The target is a DUF6036 domain-containing protein from Nitrososphaerota. Its site, approached here by a nanobody, is mostly helical with a little adjoining loop. All structures and binding effects described are predicted by computation, not measured in a laboratory.

Target sequence: MNSLVNEALQITKELGDVIFIGALATYMHTKNARDSRDIDFVVENSISDEELISKNYHKSTTGKQPWFTPRGFKIDIYTRGIPGVSFDKIIENSKKFAIKNKKEIRVLGLESLIIAKHKAARDQDIEDLKNIAMHRLNQIDWNVVQEITNDEFMTKQIKTDIKFLSK

Starting nanobody: QVQLQESGGGVVGPGGSLRLACAFSGRPVSKYSVAWFRQTPGEERDFVAAITKLFDVTSYGDFVEGRFTITRDNAKNTVNLQMNFLKPEDTADYYCAAQKINDDEPTKVYWGQGTQVTVSS

Modelled complex:
Amino acid sequence: MNSLVNEALQITKELGDVIFIGALATYMHTKNARDSRDIDFVVENSISDEELISKNYHKSTTGKQPWFTPRGFKIDIYTRGIPGVSFDKIIENSKKFAIKNKKEIRVLGLESLIIAKHKAARDQDIEDLKNIAMHRLNQIDWNVVQEITNDEFMTKQIKTDIKFLSK
Amino acid sequence: QVQLQESGGGVVGPGGSLRLACAFSGRPVSKYSVAWFRQTPGEERDFVAAITKLFDVTSYGDFVEGRFTITRDNAKNTVNLQMNFLKPEDTADYYCAAQKINDDEPTKVYWGQGTQVTVSS
């Protein structure tokens, strides 16, 4: 996980104030995460292929693979939101973590992370939800979850499942 | 696309029992989180019970006090609400609602038309 955190600092330096999601965001909130070699993040405005190439980012030449950083980390870039969470809510709920020497990374907020993973519900997302439920149950602000979902039914289902996973 | 139809409502005396069913057509019940709500005229809808899609976790409104049980029946494509020890204050229209958690679309909640439960002395 130290290499992912170091890479996130480099991405922030190279691409600016992006919002990291996925396994890295889960690790920053819980200090515990599954193995991942992928770094995913959200940007407000799309980054052109030319800008990425000018910063030595590269594509896979063999097909449908996403971009890679100059150091070889696979990345997925999301523009203006993720499933289940609008960009405005991502910004409002995002959290900055201090890493070293006043450097920081910005990650998806705990509530947004829960919503996105509950909606996606892949095996790896369920593993991440278990991690959050076991380590951060009492830090979840359910009013913020409701504000992001704007859906009492969805909020109650997420809360019920998270409490179940915390046992 | 998915349609929900409630049944099993009716009139019963205090302390009696009723079993409500929410029948799914068009889609399998196993793909949805399902909840029961109730409403009396002029009031907001009250949460009664839910069963989650991901883990079949059940939850109940505080007023249920252990009297109701929600279950999913994949074979019959239903979600059922067993209601025991009914009180006059349980009198309401009961609605089932369903939400598909892994849907790529924006939030969609599907509602049934409701079934009346009347608990009278």

Residues are numbered sequentially along each chain, not by an antibody scheme. Each variant mutates the nanobody and is compared with the parent sequence, the best design so far.

In CDR3, I101 rests against target H118. What does I101T do?

Result: The variant is about level with the parent sequence by the score and is not kept. Threonine only grazes target H118 and K119, suggesting that the isoleucine's packing contributes little.

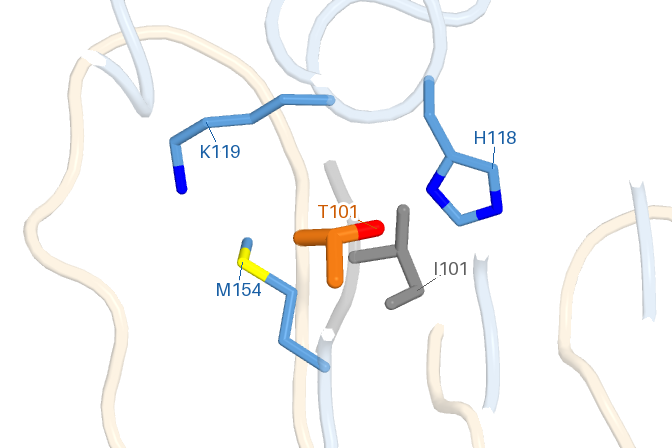
I101T near target H118, K119 and M154, with the old side chain gray, the new one orange and target residues blue. These views use one predicted model apiece and draw its polar contacts as dashes; the text goes by what most predictions agree on, which may be fewer bonds.

T52 in CDR2 contacts target Q157, T160 and D161, hydrogen-bonding to the last. How does T52R fare?

Result: It is far inferior by the score, with no reliable binding mode predicted. A long, positively charged side chain may fit poorly here, despite the nearby aspartate.

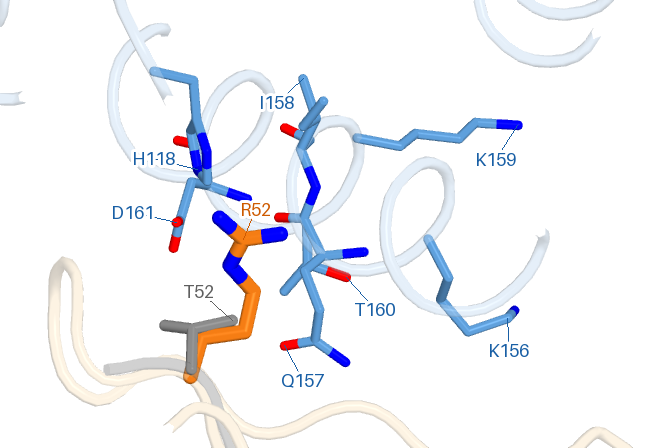
T52R laid onto the earlier design's pose, near target K156, Q157, T160 and D161.

D103 in CDR3 just brushes target K119. What follows from D103P?

Result: Superior by the score, this variant becomes the parent sequence. Proline packs against target A120, and two hydrogen bonds appear: binder Q99 to the backbone of target M154, and the backbone of binder N102 to target K119. Proline's rigid ring may steady CDR3 in a useful shape.

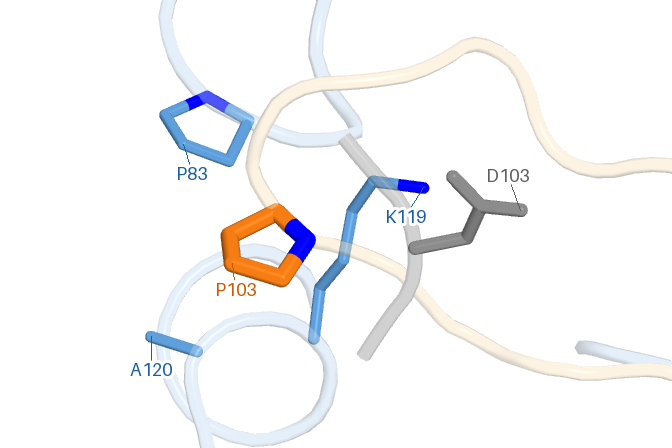
D103P near target K119 and A120, with the old binder laid onto the new pose.

With P103 in place, binder T52 still touches target T160 and bonds to target D161. What does T52R do now?

Result: Again the variant is far inferior by the score and cannot be placed with confidence. The difficulty seems local to position 52.

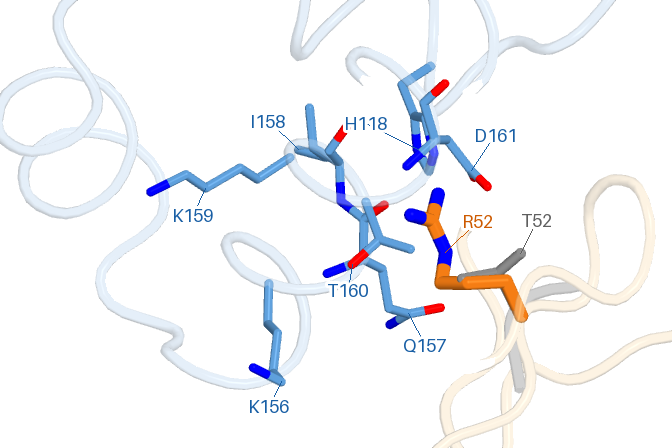
T52R laid onto the earlier design's pose, beside target Q157, T160 and D161.

L54 in CDR2 lightly touches target H118, A121 and D161. How does L54W compare?

Result: By the score it is far inferior, and its docking is uncertain. Tryptophan's double ring probably needs more room than is available.

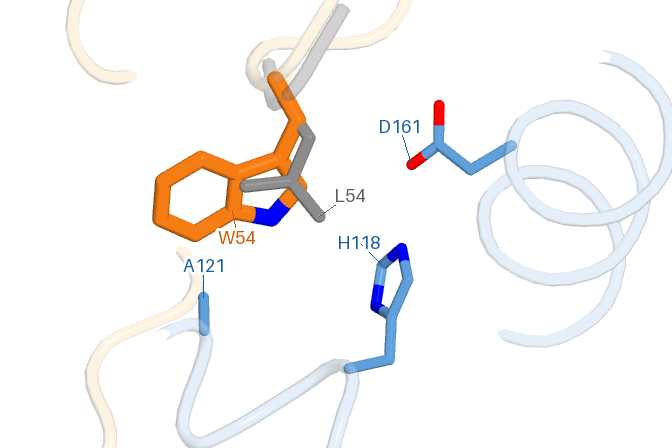
L54W with target H118, A121 and D161.

Binder T52 contacts target T160 and D161, while binder I101 now leans on target K119. What happens with T52Y/I101D?

Result: The pair roughly ties by the score and is not adopted. Tyrosine gives up the bond to target D161 but lies along target F153, K156, Q157 and T160, while aspartate makes only glancing contacts. Binder A50 gains packing, S33 loses some, and Q99 loses two hydrogen bonds. Gains may offset losses, and bulk alone seems not to explain arginine's outcome.

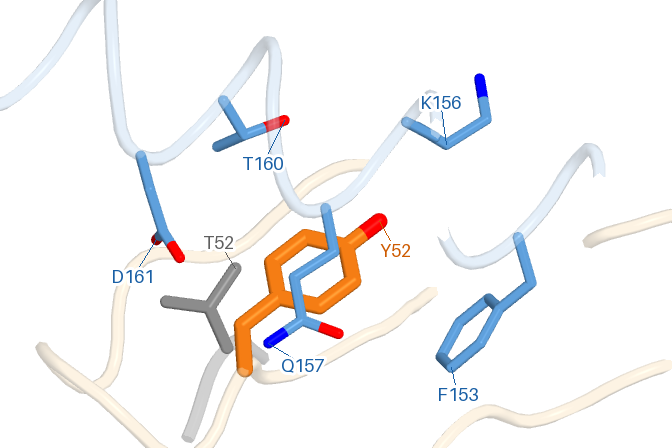
T52Y with target F153, K156, Q157, T160 and D161.

V109 in CDR3 sits against target F153. What is the effect of V109G?

Result: The variant is far inferior by the score and yields no dependable complex. Glycine removes the side chain covering the aromatic ring and may also loosen the loop.

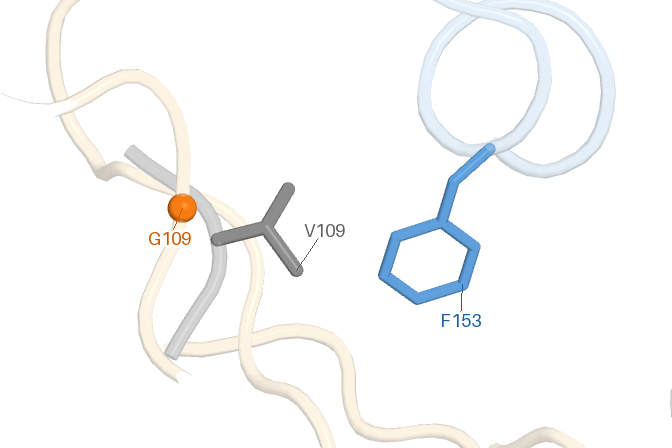
V109G beside target F153.

T107 in CDR3 hydrogen-bonds to target K119 and touches target M154. How does T107I do?

Result: It proves far inferior by the score, with no settled placement. Isoleucine's side chain cannot hydrogen-bond, which likely deprives the lysine of a polar partner.

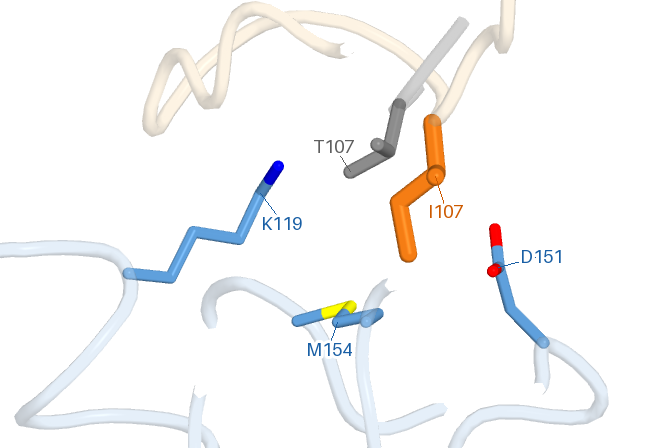
T107I with target K119, D151 and M154.

Starting from those same contacts with target K119 and M154, what does T107N do?

Result: The score is essentially unchanged, and threonine stays. Asparagine keeps the bond to target K119 without the packing on target M154, suggesting that the polar contact matters more.

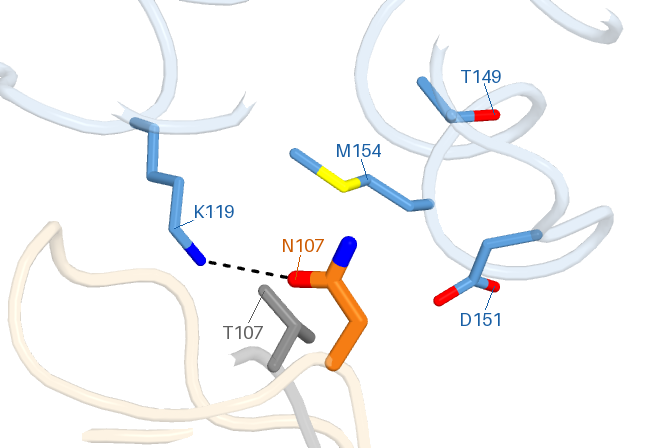
T107N with target K119, T149, D151 and M154.

F55 in CDR2 nestles among target I126, D161, F164 and L165. What comes of F55R?

Result: This variant is far inferior by the score and lacks a trustworthy pose. The patch is largely hydrophobic, so burying a charge there is probably costly.

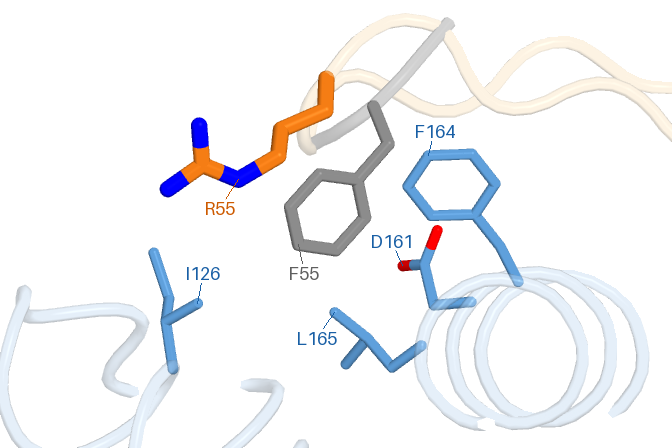
F55R among target I126, D161, F164 and L165.

V57 in CDR2 meets target T160 and F164, and binder I101 meets target K119. How does V57F/I101Q rank?

Result: The pair is far inferior by the score, with no clear binding mode predicted. Crowding by phenylalanine is plausible, since position 101 has accepted other polar residues, but neither mutation is tested alone.

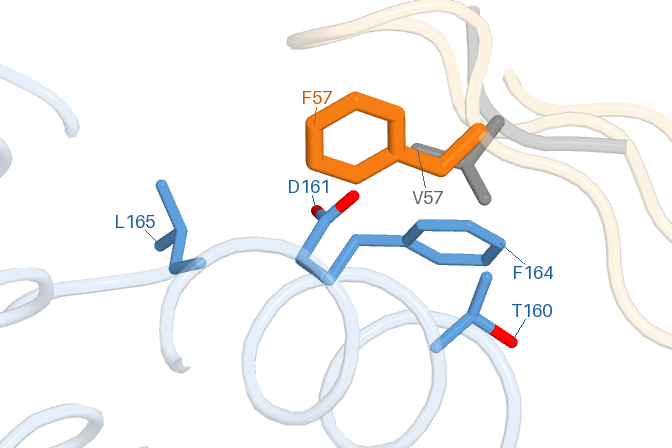
V57F with target T160, D161, F164 and L165.

K31 in CDR1 has no consistent target contact, while N102 in CDR3 bonds through its backbone to target K119. What does K31E/N102S bring?

Result: The variant is superior by the score, and both mutations enter the parent sequence. Glutamate also makes no lasting contact, and serine keeps the backbone bond. Binder S33 loses its packing on target F153, and binder E105 its backbone bond to target K119. These contacts do not explain the gain, and neither mutation can be credited alone.

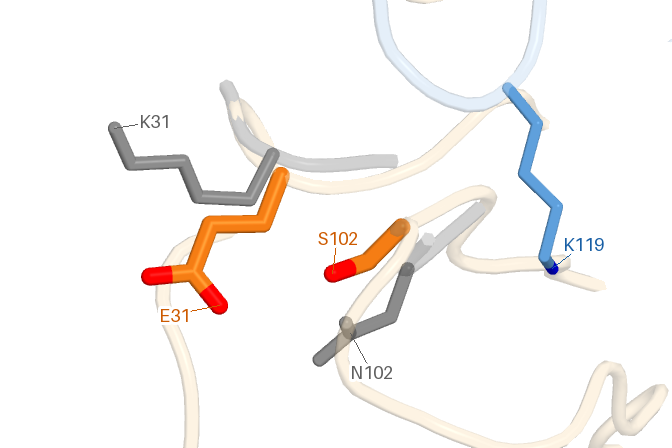
N102S and K31E, shown with target K119.

Binder T52 contacts target Q157, T160 and D161, and binder I101 touches target K119. What happens with T52K/I101L?

Result: By the score the pair is far inferior, and no convincing complex emerges. Lysine resembles arginine in length and charge, making T52K the likelier cause.

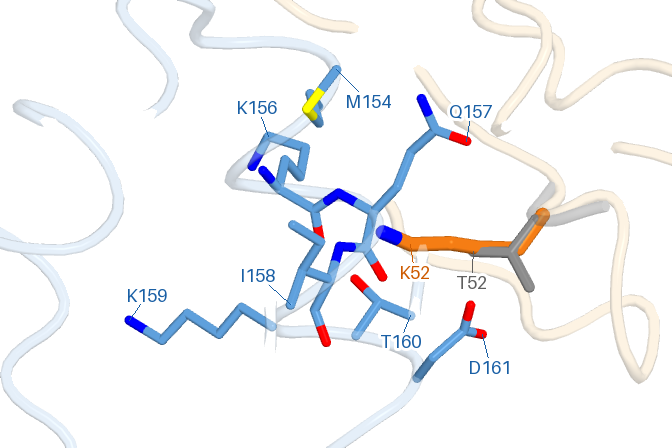
T52K laid onto the earlier design's pose, near target K156, Q157, T160 and D161.

Binder L54 packs against target H118 and A121, and its neighbour F55 against target I126, D161, F164 and L165. How does L54K/F55L fare?

Result: It is far inferior by the score, with its position on the target unresolved. Adding a charge while removing a ring may disrupt this hydrophobic stretch of CDR2.

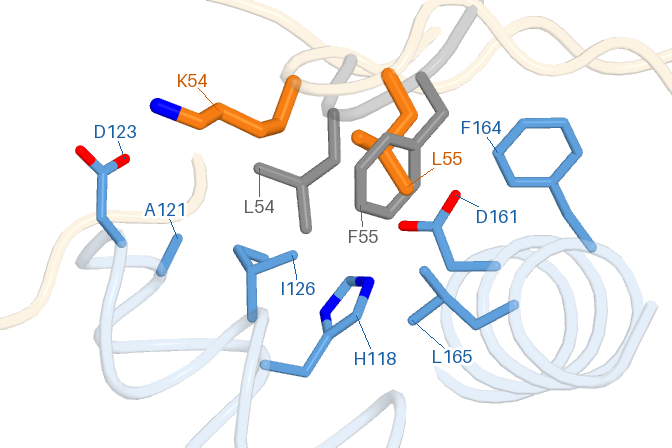
F55L and L54K with target H118, A121, I126, F164 and L165.

What does F55L do alone, in that same patch around target I126 and F164?

Result: The variant is inferior by the score, though less so than the pair, implying that L54K adds harm. Leucine retains target D161, F164 and L165 but no longer reaches target I126, which binder L54 now touches. Binder S33 and E105 regain their lost contacts, yet the smaller side chain apparently fills the patch less well.

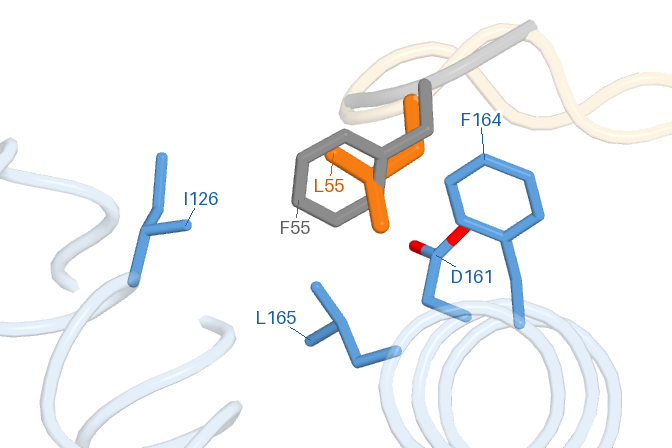
F55L among target I126, D161, F164 and L165.

Binder I101 rests on target K119. How does I101L compare by itself?

Result: It is about equal by the score and is not kept. Leucine packs against target M154 and Q157 instead, and binder S33 regains target F153. This tolerance points to T52K as the problem in T52K/I101L.

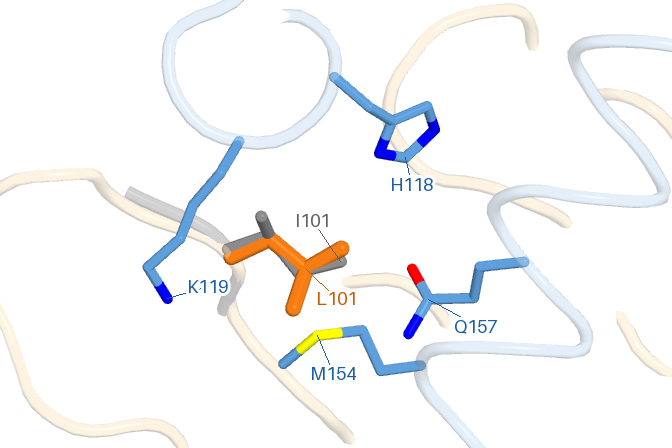
I101L with target H118, K119, M154 and Q157.

Binder F55 occupies the patch around target I126 and F164, while binder V109 covers target F153. What follows from F55L/V109K?

Result: The pair is inferior by the score, as F55L is alone. Lysine keeps the packing on target F153 and forms a salt bridge with target D151, but binder L55 misses target I126 and binder L54 loses target A121. The salt bridge seems not to repay those losses.

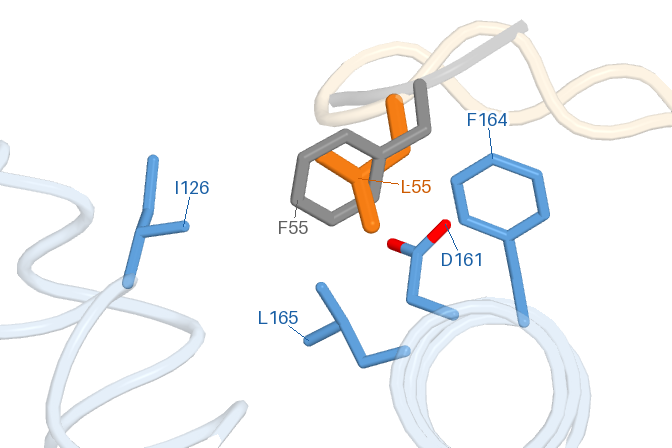
F55L beside target I126, D161, F164 and L165.

Binder V57 lies against target T160 and F164. What is the effect of V57A?

Result: The variant is superior by the score and becomes the parent sequence. Alanine keeps both contacts, binder S59 now touches and hydrogen-bonds to target T160, and binder S33 regains target F153. A smaller side chain may let CDR2 settle closer to the helix.

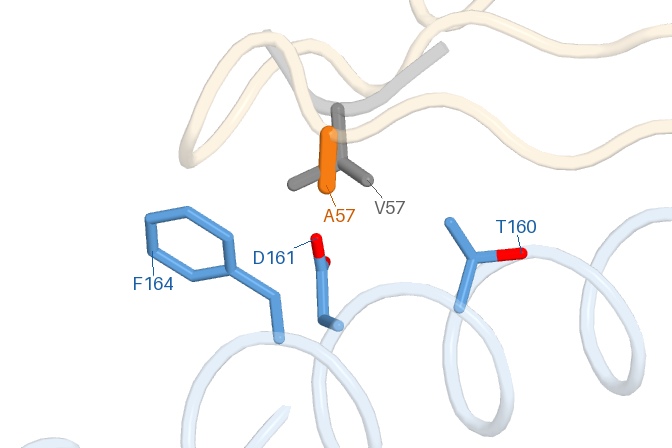
V57A with target T160, D161 and F164.

The best design overall carries K31E/V57A/N102S/D103P. It is far superior to the start by the score, and its interface is predicted with confidence.

Final nanobody: QVQLQESGGGVVGPGGSLRLACAFSGRPVSEYSVAWFRQTPGEERDFVAAITKLFDATSYGDFVEGRFTITRDNAKNTVNLQMNFLKPEDTADYYCAAQKISPDEPTKVYWGQGTQVTVSS

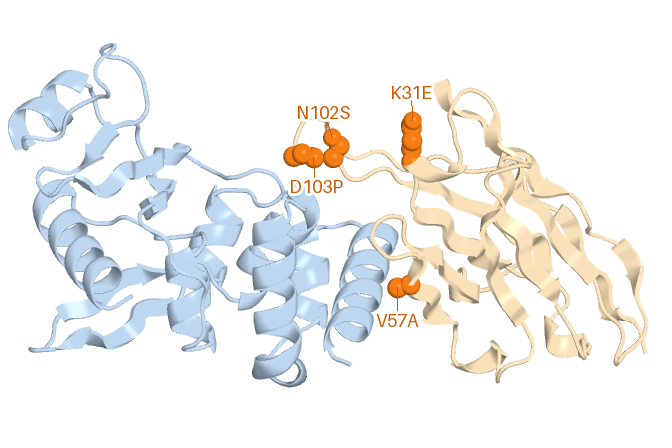
The whole final complex, with the target pale blue, the binder pale orange and side chains that differ from the start as orange spheres.

The predictions favor a binder that covers two hydrophobic areas. Target I126, F164 and L165 take an aromatic residue at binder position 55, with leucine at 54 against target H118 and A121. Target F153 is surrounded by binder S33, A35, A97, Q99 and V109. Hydrogen bonds border these areas: binder T52 to target D161, binder S59 to target T160, binder Q99 to target D151 and Q157, and a small polar side chain at binder position 107 to target K119.

Elsewhere on the binder, the predictions favor alanine at 57, proline at 103 and the E31/S102 pair, while position 101 is permissive. They disfavor long positive side chains at 52, tryptophan and probably lysine at 54, arginine or leucine at 55, isoleucine at 107, glycine at 109 and, less certainly, a bulky ring at 57.